Target, a type II toxin-antitoxin system HicA family toxin from Bacteria candidate phyla: MSKLPRDVPGDQLIRALARAGWYQNHQVGSHVTLRHNEKPGKKLVIPVHPGRSLKPKILQRILREAELTIERPKELL

Starting nanobody, numbered sequentially along the chain: EVQLVESGGGQVETGGSLRLSCQASGSLSNAYQTAWFRQRPGKEREFVATIFLDDGDTTYGSSVKGRFTISRDNAKSTVYLQMNSLKPEDTAVYYCYANDYTSFSWGQGTQVTVSS

Here is the predicted structure of the unmutated complex.
């Protein structure tokens, strides 16, 4: 497995996920809900805190749910 | 804090064309993604088209591919949707969407009605 990016802020992840068809649908406080262009029943919830990066296990889980490899987010980050 | 205002909606007959515009109140230079969505009567909001700032890459919903074209003009802070070969199924409220590095915005919507 390619190395998992570290120090990825939530907003940066949201930008990378947009290339995979995920768009921001709703936000409550620091949590942004993404929906997918082609998968109407699917959602992701991304914590976005200014100046803070996602915890590695949270990032890994989000990427797995989005069916992305870490190589693609690095290319888009 | 970017406000988006759609215009260009209206009534058109089947087979006709319309061009929607989306004017931003501020610069779109940080909006790495801009898009159009629509909400048909009794349906959830659905994806129509997106265009990315960095490379101009575009993606379309399967029901509009080949008929609709998204574009953006950063100098005018405007996003466009050219809609050709319109069908009654395209009747919907069309929403502009912009996503920058820190936030996202939706427009208030513009109604498109395609009569048979």
């Amino acid at each position: 497995m390619s190395k998992l990016p570290r120090d990825v802020p939530g907003d940066q992840l949201i930008r990378a996920l947009a290339r995979a068809g995920w768009y921001q649908n709703h936000q409550v406080g620091s949590h942004v809900t993404l929906r997918h262009n082609e998968k109407p029943g699917k959602k992701l919830v991304i914590p976005v805190h200014p100046g803070r990066s996602l915890k590695p296990k949270i990032l890994q889980r989000i990427l797995r749910e989005a069916e992305l490899t870490i190589e693609r987010p690095k290319e888009l980050l | 804090e970017v406000q988006l205002v759609e215009s260009g909606g209206g009534q058109v007959e089947t087979g006709g064309s319309l061009r929607l515009s989306c004017q931003a109140s501020g610069s779109l230079s940080n909006a790495y993604q801009t898009a159009w969505f629509r909400q048909r009567p009794g349906k959830e909001r659905e994806f129509v088209a997106t265009i990315f700032l960095d490379d101009g890459d575009t993606t379309y919903g399967s029901s509009v591919k080949g008929r609709f074209t998204i574009s953006r003009d950063n100098a005018k802070s405007t996003v466009y949707l050219q809609m050709n070969s319109l069908k009654p199924e395209d009747t919907a409220v069309y929403y502009c969407y912009a996503n920058d590095y820190t936030s996202f915005s939706w427009g208030q919507g513009t109604q498109v009605t395609v009569s048979s």

All structures and binding outcomes here were computed by structure prediction, and none was measured experimentally.

## Candidate 1

With serine in place of the binder's Gln33 and alanine in place of Phe52, the predicted complex appeared far less stable than the starting baseline. Gln33 in CDR1 had only grazed the target's Ala18, whereas Phe52 in CDR2 had packed against Ala18 and Arg19. No reliable pose emerged, but alanine probably could not cover that helical surface as the ring had.

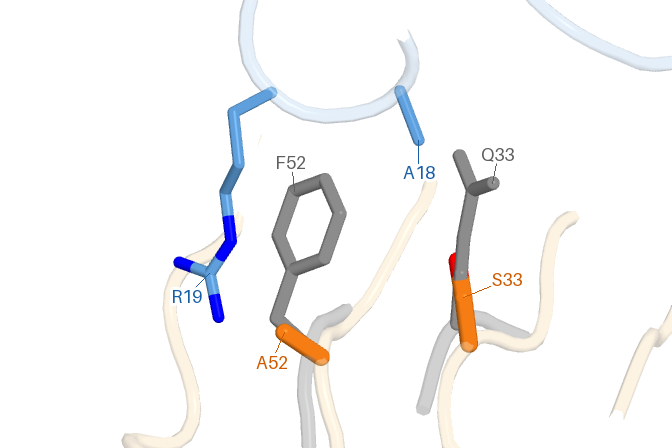
Ala52 and Ser33 overlaid on the earlier pose near target Ala18 and Arg19, with old side chains gray, new ones orange and target residues blue. In every panel, a dashed line is a polar contact in that particular model; the discussion ignores those that don't recur across predictions.

## Candidate 2

Modeling suggested that with leucine in place of Asp54, glutamate in place of Tyr101 and tryptophan in place of Phe104, the binder lost much affinity. Asp54 had brushed the target's Arg19, while in CDR3, Tyr101 had rested on target Arg15 and Phe104 on the strand from Gln24 to His26. Both rings changed at once and the pose became uncertain, so blame could not be apportioned.

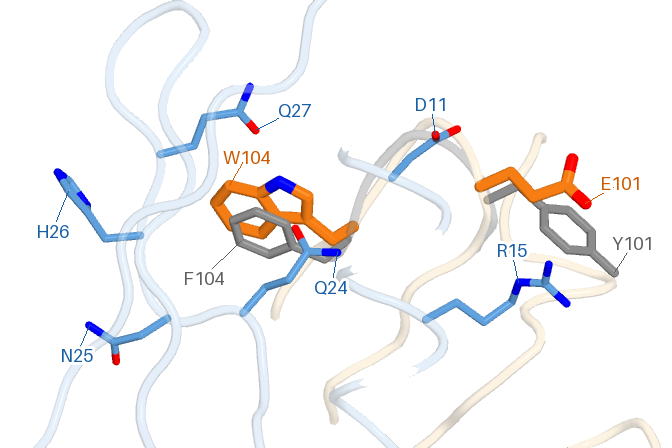
Trp104 and Glu101 overlaid on the earlier pose, with target Asp11, Arg15 and Gln24 to Gln27.

## Candidate 3

Tryptophan in place of Asp54 and threonine in place of Asp55 were predicted to hurt binding badly. Asp55 had formed a salt bridge with the target's Arg19, with Asp54 close by. The model could not settle on a pose, plausibly because CDR2 had lost two negative charges facing that arginine.

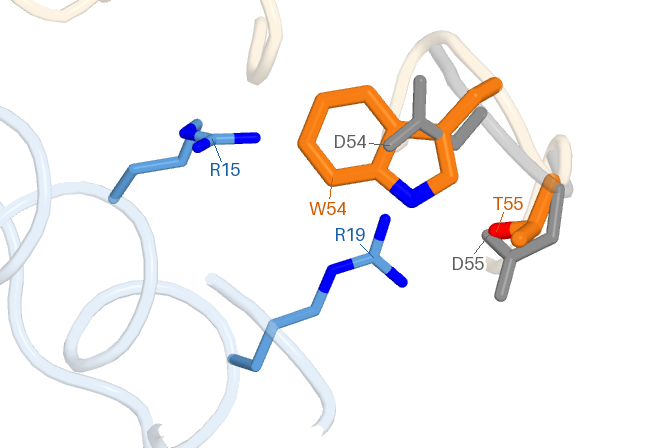
Trp54 and Thr55 overlaid on the earlier pose, with target Arg15 and Arg19.

## Candidate 4

Carrying arginine in place of Tyr32, valine in place of Phe52 and glutamine in place of Tyr97, the binder formed a less stable modeled complex than the baseline. Tyr32 in CDR1 had lain against the target's Arg15. Tyr97 in CDR3 had packed on target Tyr23 and Gln24 and hydrogen-bonded to the Gln24 backbone. Losing three aromatic contacts together may explain why no convincing pose remained.

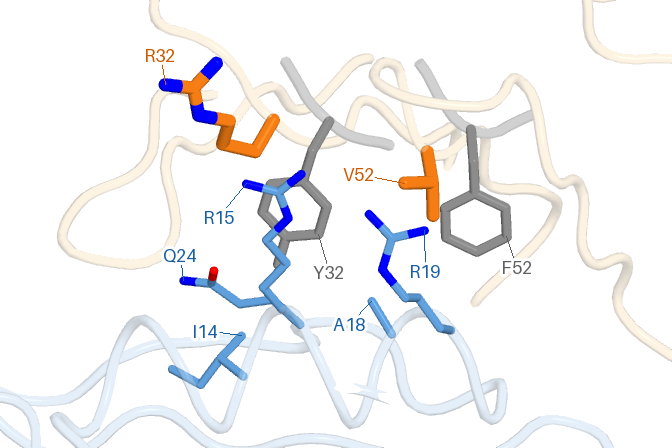
Arg32 and Val52 with target Arg15, Ala18 and Arg19.

## Candidate 5

Given tryptophan in place of Tyr32 and leucine in place of Tyr97, the binder lost predicted affinity. Its placement was unreliable, leaving only chemistry to go on. Tryptophan offered a bulkier ring to the target's Arg15, and leucine had no side-chain group to replace the hydrogen bond to the target's Gln24 backbone.

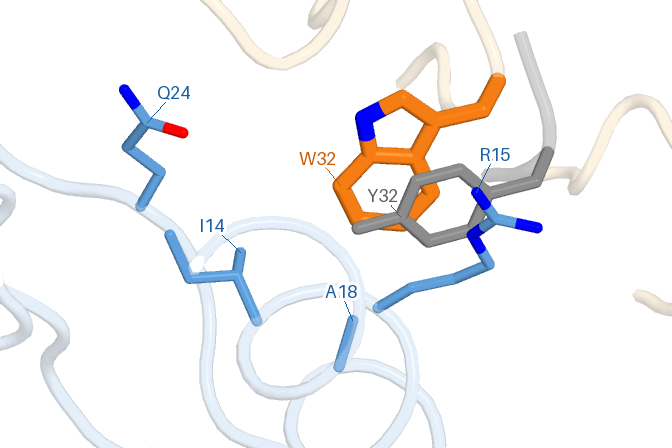
Trp32 with target Ile14, Arg15 and Ala18.

## Candidate 6

Methionine in place of Tyr32, together with alanine in place of Phe52, seemed very damaging to computed binding. The pair removed the rings that had covered the target's helix at Arg15, Ala18 and Arg19, and no trustworthy pose resulted. Flat rings pack well along arginine side chains, and a flexible chain and a methyl group were probably poor substitutes.

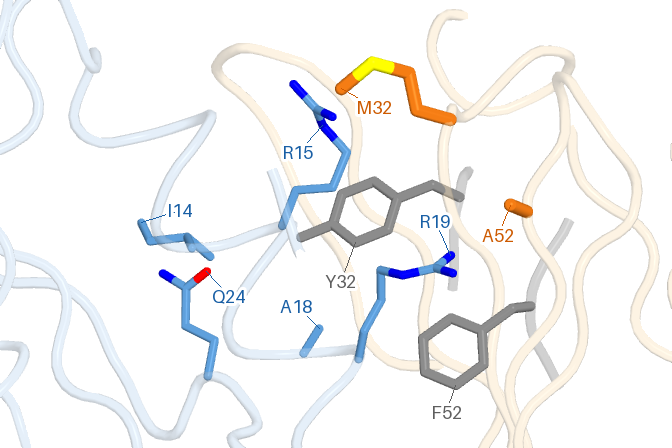
Met32 and Ala52 with target Arg15, Ala18 and Arg19.

## Candidate 7

With glutamate in place of both Tyr97 and Tyr101, the predicted complex looked far less stable than the baseline. The tyrosines had packed on the target's strand and on its Arg15, respectively. The pose was unresolved, but burying a carboxylate against target Tyr23 would likely be costly, and the other lay near the like-charged target Asp11.

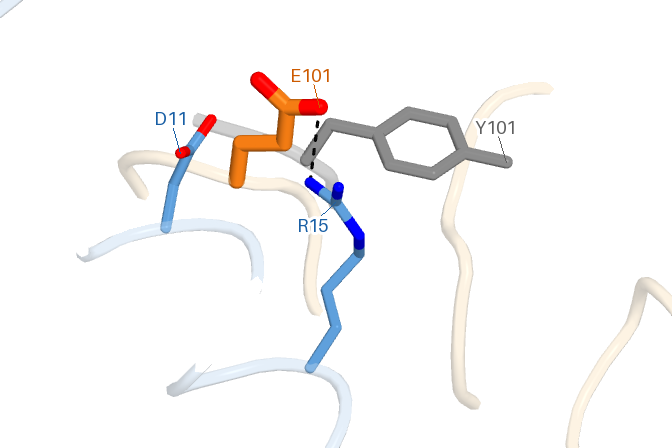
Glu101 with target Asp11 and Arg15.

## Candidate 8

Modeling indicated that arginine in place of Tyr32 and leucine in place of Phe52 lowered the binder's affinity. No dependable pose was found. Arg32 may have been repelled by the target's Arg15, while leucine, though hydrophobic, offered target Ala18 and Arg19 less surface than the ring had.

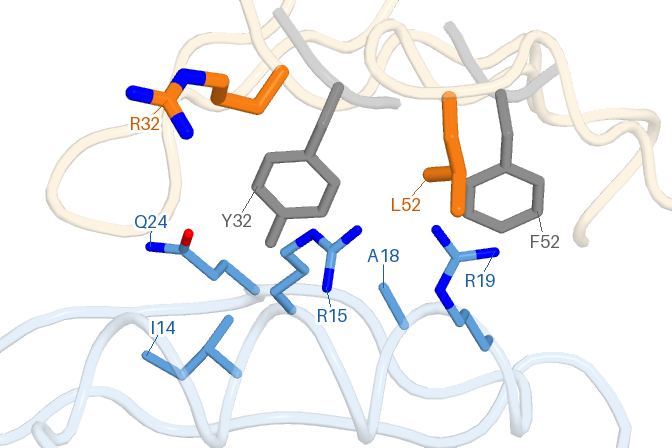
Leu52 and Arg32 with target Arg15, Ala18 and Arg19.

## Candidate 9

Phenylalanine in place of Tyr32, alanine in place of Asp57 and glycine in place of Tyr101 were predicted to help binding greatly. Phe32 kept the contact with the target's Arg15 and added Ala18. Gly101 gave up packing on Arg15, merely skimming the helix, and CDR2 position 57 stayed peripheral to target Arg19.

The binder's framework Trp106 gained hydrogen bonds to the target backbone at Gln24 and Asn25. Shedding bulk may have let the binder seat more closely, though no edit was isolated. All three entered the baseline.

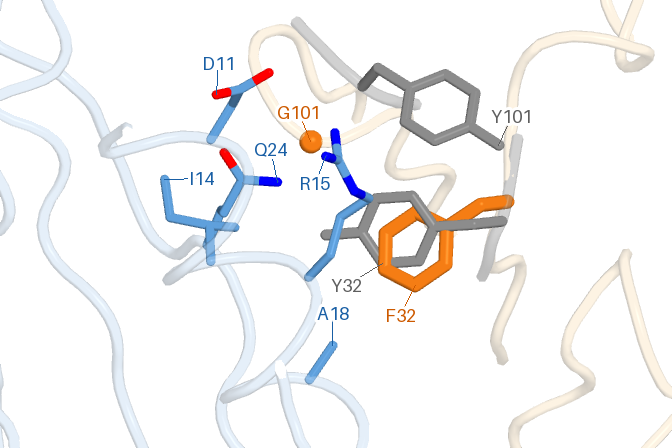
Phe32 and Gly101 with target Asp11, Ile14, Arg15 and Ala18.

## Candidate 10

Carrying lysine in place of Tyr97 and tyrosine in place of Gly101, the binder made a much less stable predicted complex than the new baseline. It had no well-defined pose. Lysine probably could not reproduce the ring's fit on the target's Tyr23 and Gln24, and Tyr101 restored bulk beside the target's helix.

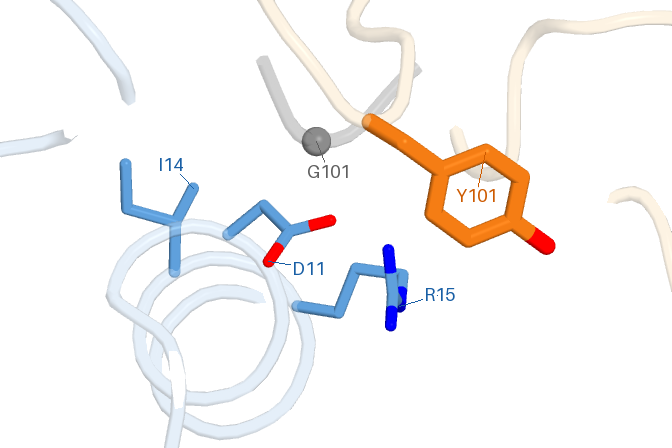
Tyr101 overlaid on the earlier pose, with target Asp11, Ile14 and Arg15.

## Candidate 11

In the model, aspartate in place of Phe52, proline in place of Asp55 and threonine in place of Ser103 cost the binder much of its affinity. Ser103 in CDR3 had hardly met the target's Gln24, so the CDR2 edits were likelier causes. They removed both the ring and the salt bridge on target Arg19, and the new aspartate did not secure a credible pose.

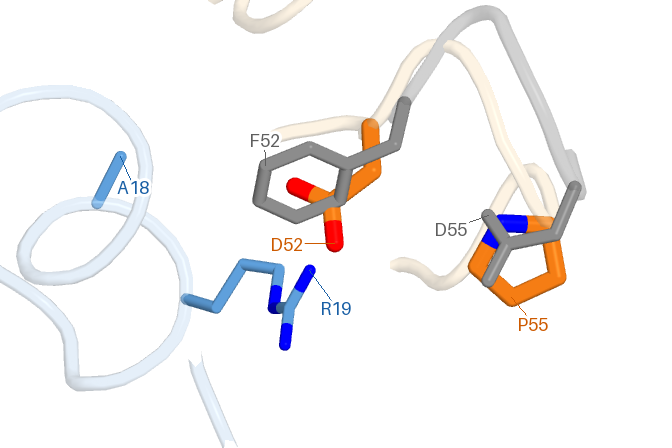
Asp52 and Pro55 with target Ala18 and Arg19.

## Candidate 12

Alanine in place of Thr102 and arginine in place of Ser103 seemed to help predicted binding. Before and after, these CDR3 positions made only glancing contact with the target's Asp11 and Gln24, respectively, so their contacts did not explain the gain. Both edits were carried forward.

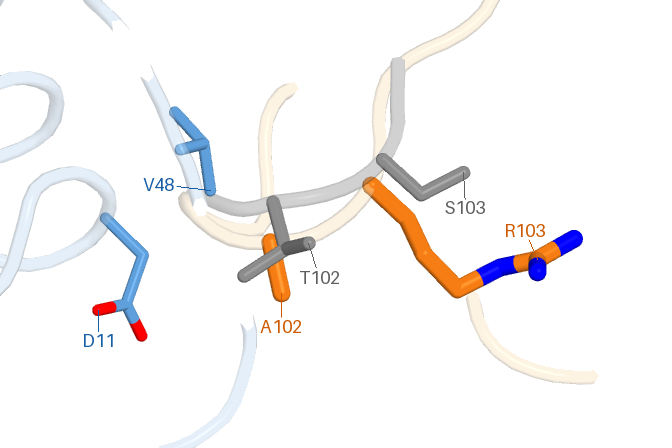
Ala102 and Arg103 with target Asp11 and Val48.

## Candidate 13

With tryptophan in place of both Phe32 and Phe104, the computed complex appeared far less stable than the baseline. Trp32 stayed on the target's Arg15 but traded Arg19 for Ala18. Trp104 kept target Gln24, His26 and Gln27 and also reached Val32.

However, the binder's Tyr97 lost its packing on target Tyr23 and Gln24, along with its hydrogen bond to the Gln24 side chain. The larger rings apparently gained peripheral contact at the expense of the center.

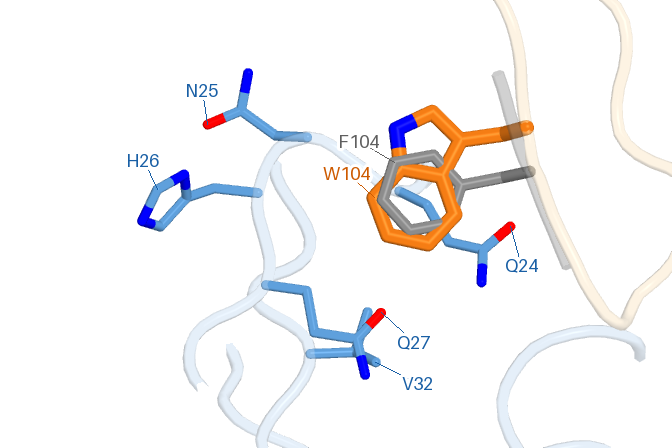
Trp104 with target Gln24 to Gln27 and Val32.

## Candidate 14

Modeling suggested a large loss of affinity with histidine in place of Asp54 and glutamate in place of Tyr97. In this baseline, Asp54 had its own salt bridge to the target's Arg19, and Tyr97 bonded to both backbone and side chain of target Gln24. The edits thus struck both helix and strand contacts, which may be why the pose became uncertain.

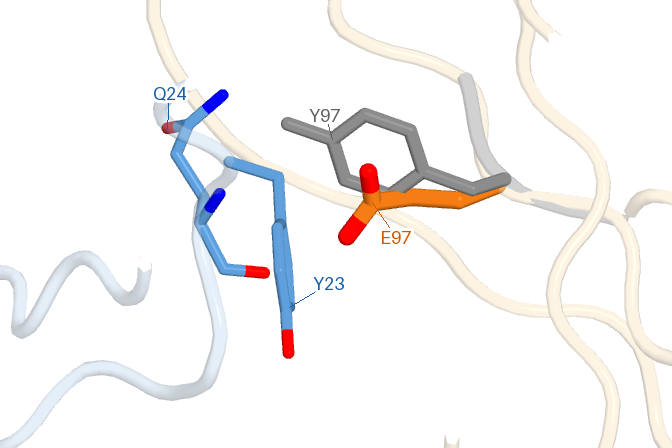
Glu97 overlaid on the earlier pose, with target Tyr23 and Gln24.

## Candidate 15

Leucine in place of Phe52 and proline in place of Phe104 looked very harmful to predicted binding. Leu52 still packed on the target's Ala18 and Arg19, and binder Phe32 picked up Ala18, but Pro104 held only target Gln24, losing His26 and Gln27.

The binder's Tyr97 also lost its packing and side-chain hydrogen bond with Gln24, and framework Glu44 lost a salt bridge to target Arg35. The damage therefore seemed concentrated along the strands.

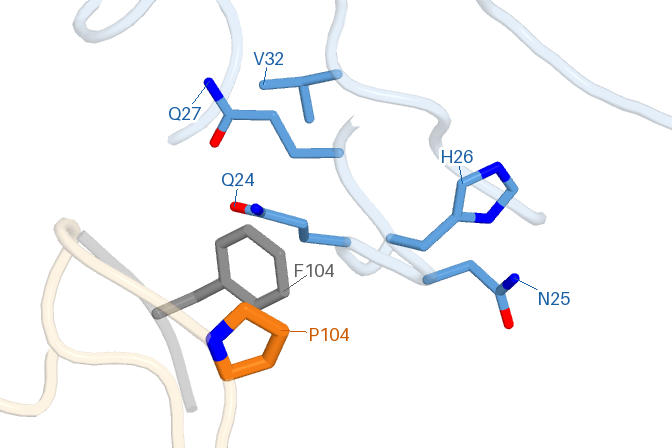
Pro104 with target Gln24 to Gln27 and Val32.

## Candidate 16

Carrying valine in place of Gln33, tryptophan in place of Asp54 and tyrosine in place of Gly101, the binder gave a far less stable modeled complex than the baseline. No reliable placement emerged. Gln33 had contributed little direct contact, so the likelier costs were losing the salt bridge to the target's Arg19 and crowding the helix near its Arg15.

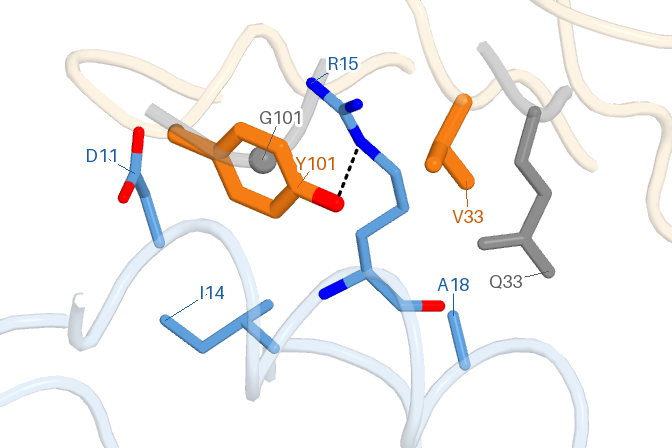
Tyr101 and Val33 with target Asp11, Ile14, Arg15 and Ala18.

## Candidate 17

With glycine in place of both Asn99 and Asp100, the binder gained predicted affinity. Asn99 had hydrogen-bonded to the target's Gln24, and Asp100 had just brushed target Arg15. Gly99 gave up that bond, but the backbones of Gly100 and Gly101 now both bonded to Gln24.

The binder's Ala102 also settled on target Asp11, and its Phe32 on target Ala18. The glycines probably let CDR3 bend enough to offer its main chain, and both joined the baseline.

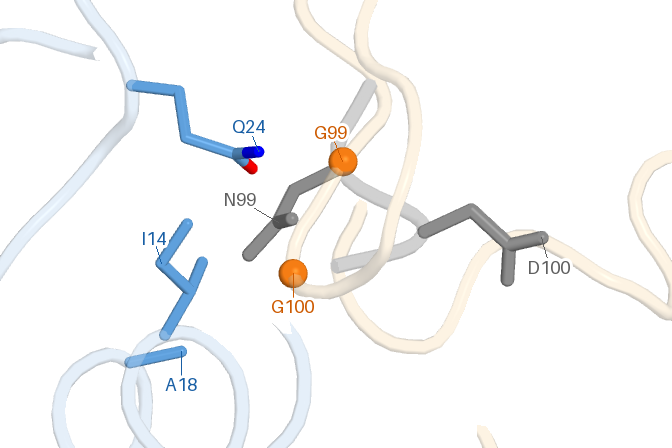
Gly100 and Gly99, with the old binder overlaid on the new pose, near target Ile14, Ala18 and Gln24.

## Candidate 18

Leucine in place of Gly100 and tyrosine in place of Gly101 were predicted to hurt binding. Tyr101 packed on the target's Arg15 and kept its backbone bond to Gln24, but Leu100 lost the corresponding bond. The binder's Phe32 also left target Arg19, and framework Arg45 lost a hydrogen bond to target Asn25. The added bulk seemed to disturb more than it contributed.

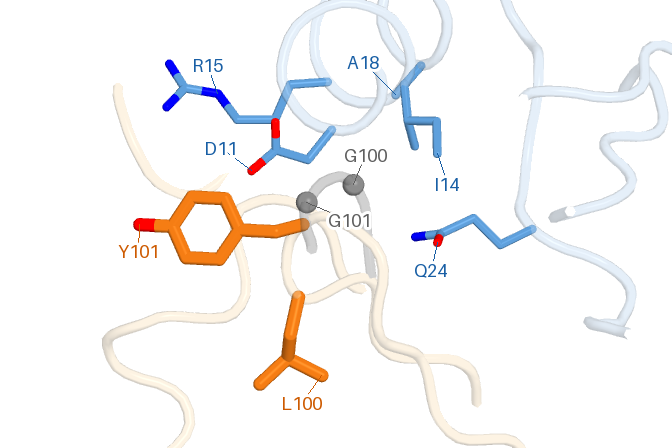
Tyr101 and Leu100 with target Asp11, Arg15 and Gln24.

## What the predictions favor

Candidate 17 was the best design, with a confidently modeled interface and far stronger predicted binding than the start.

Its sequence: EVQLVESGGGQVETGGSLRLSCQASGSLSNAFQTAWFRQRPGKEREFVATIFLDDGATTYGSSVKGRFTISRDNAKSTVYLQMNSLKPEDTAVYYCYAGGGARFSWGQGTQVTVSS

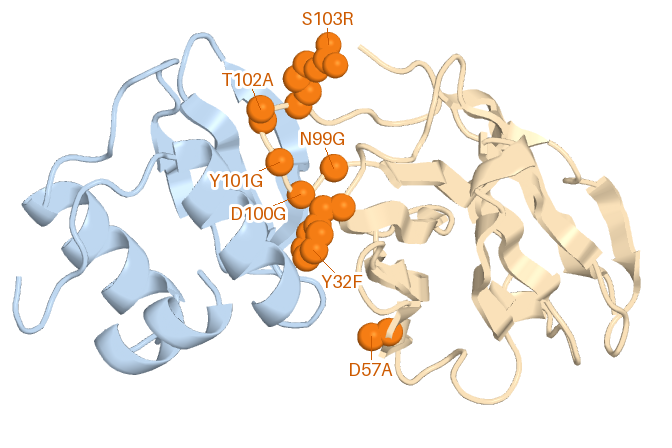
The whole final complex, with the target pale blue, the binder pale orange and side chains differing from the start as orange spheres.

On the target's helix, the predictions favored phenylalanine at binder positions 32 and 52, covering Arg15, Ala18 and Arg19, with the acidic Asp54 and Asp55 pairing with Arg19.

Along the target's strand from Tyr23 to Gln27, they favored the binder's aromatic Tyr97, Phe104 and Trp106, with Tyr97 and Trp106 also supplying hydrogen bonds. The binder's framework added Phe37 on target Tyr23, Phe47 on Asn37, Glu44 paired with Arg35 and Arg45 bonded to Asn25.

In CDR3, they favored small residues: glycines at 99 to 101, presenting backbone to target Gln24, and Ala102 against target Asp11.

Because edits always came in groups, individual preferences remained inferences. The changes to avoid appeared to be replacing Tyr97 or Phe52, removing the acids facing target Arg19, putting tryptophan at binder position 32 or 104, and returning bulk to the glycine stretch.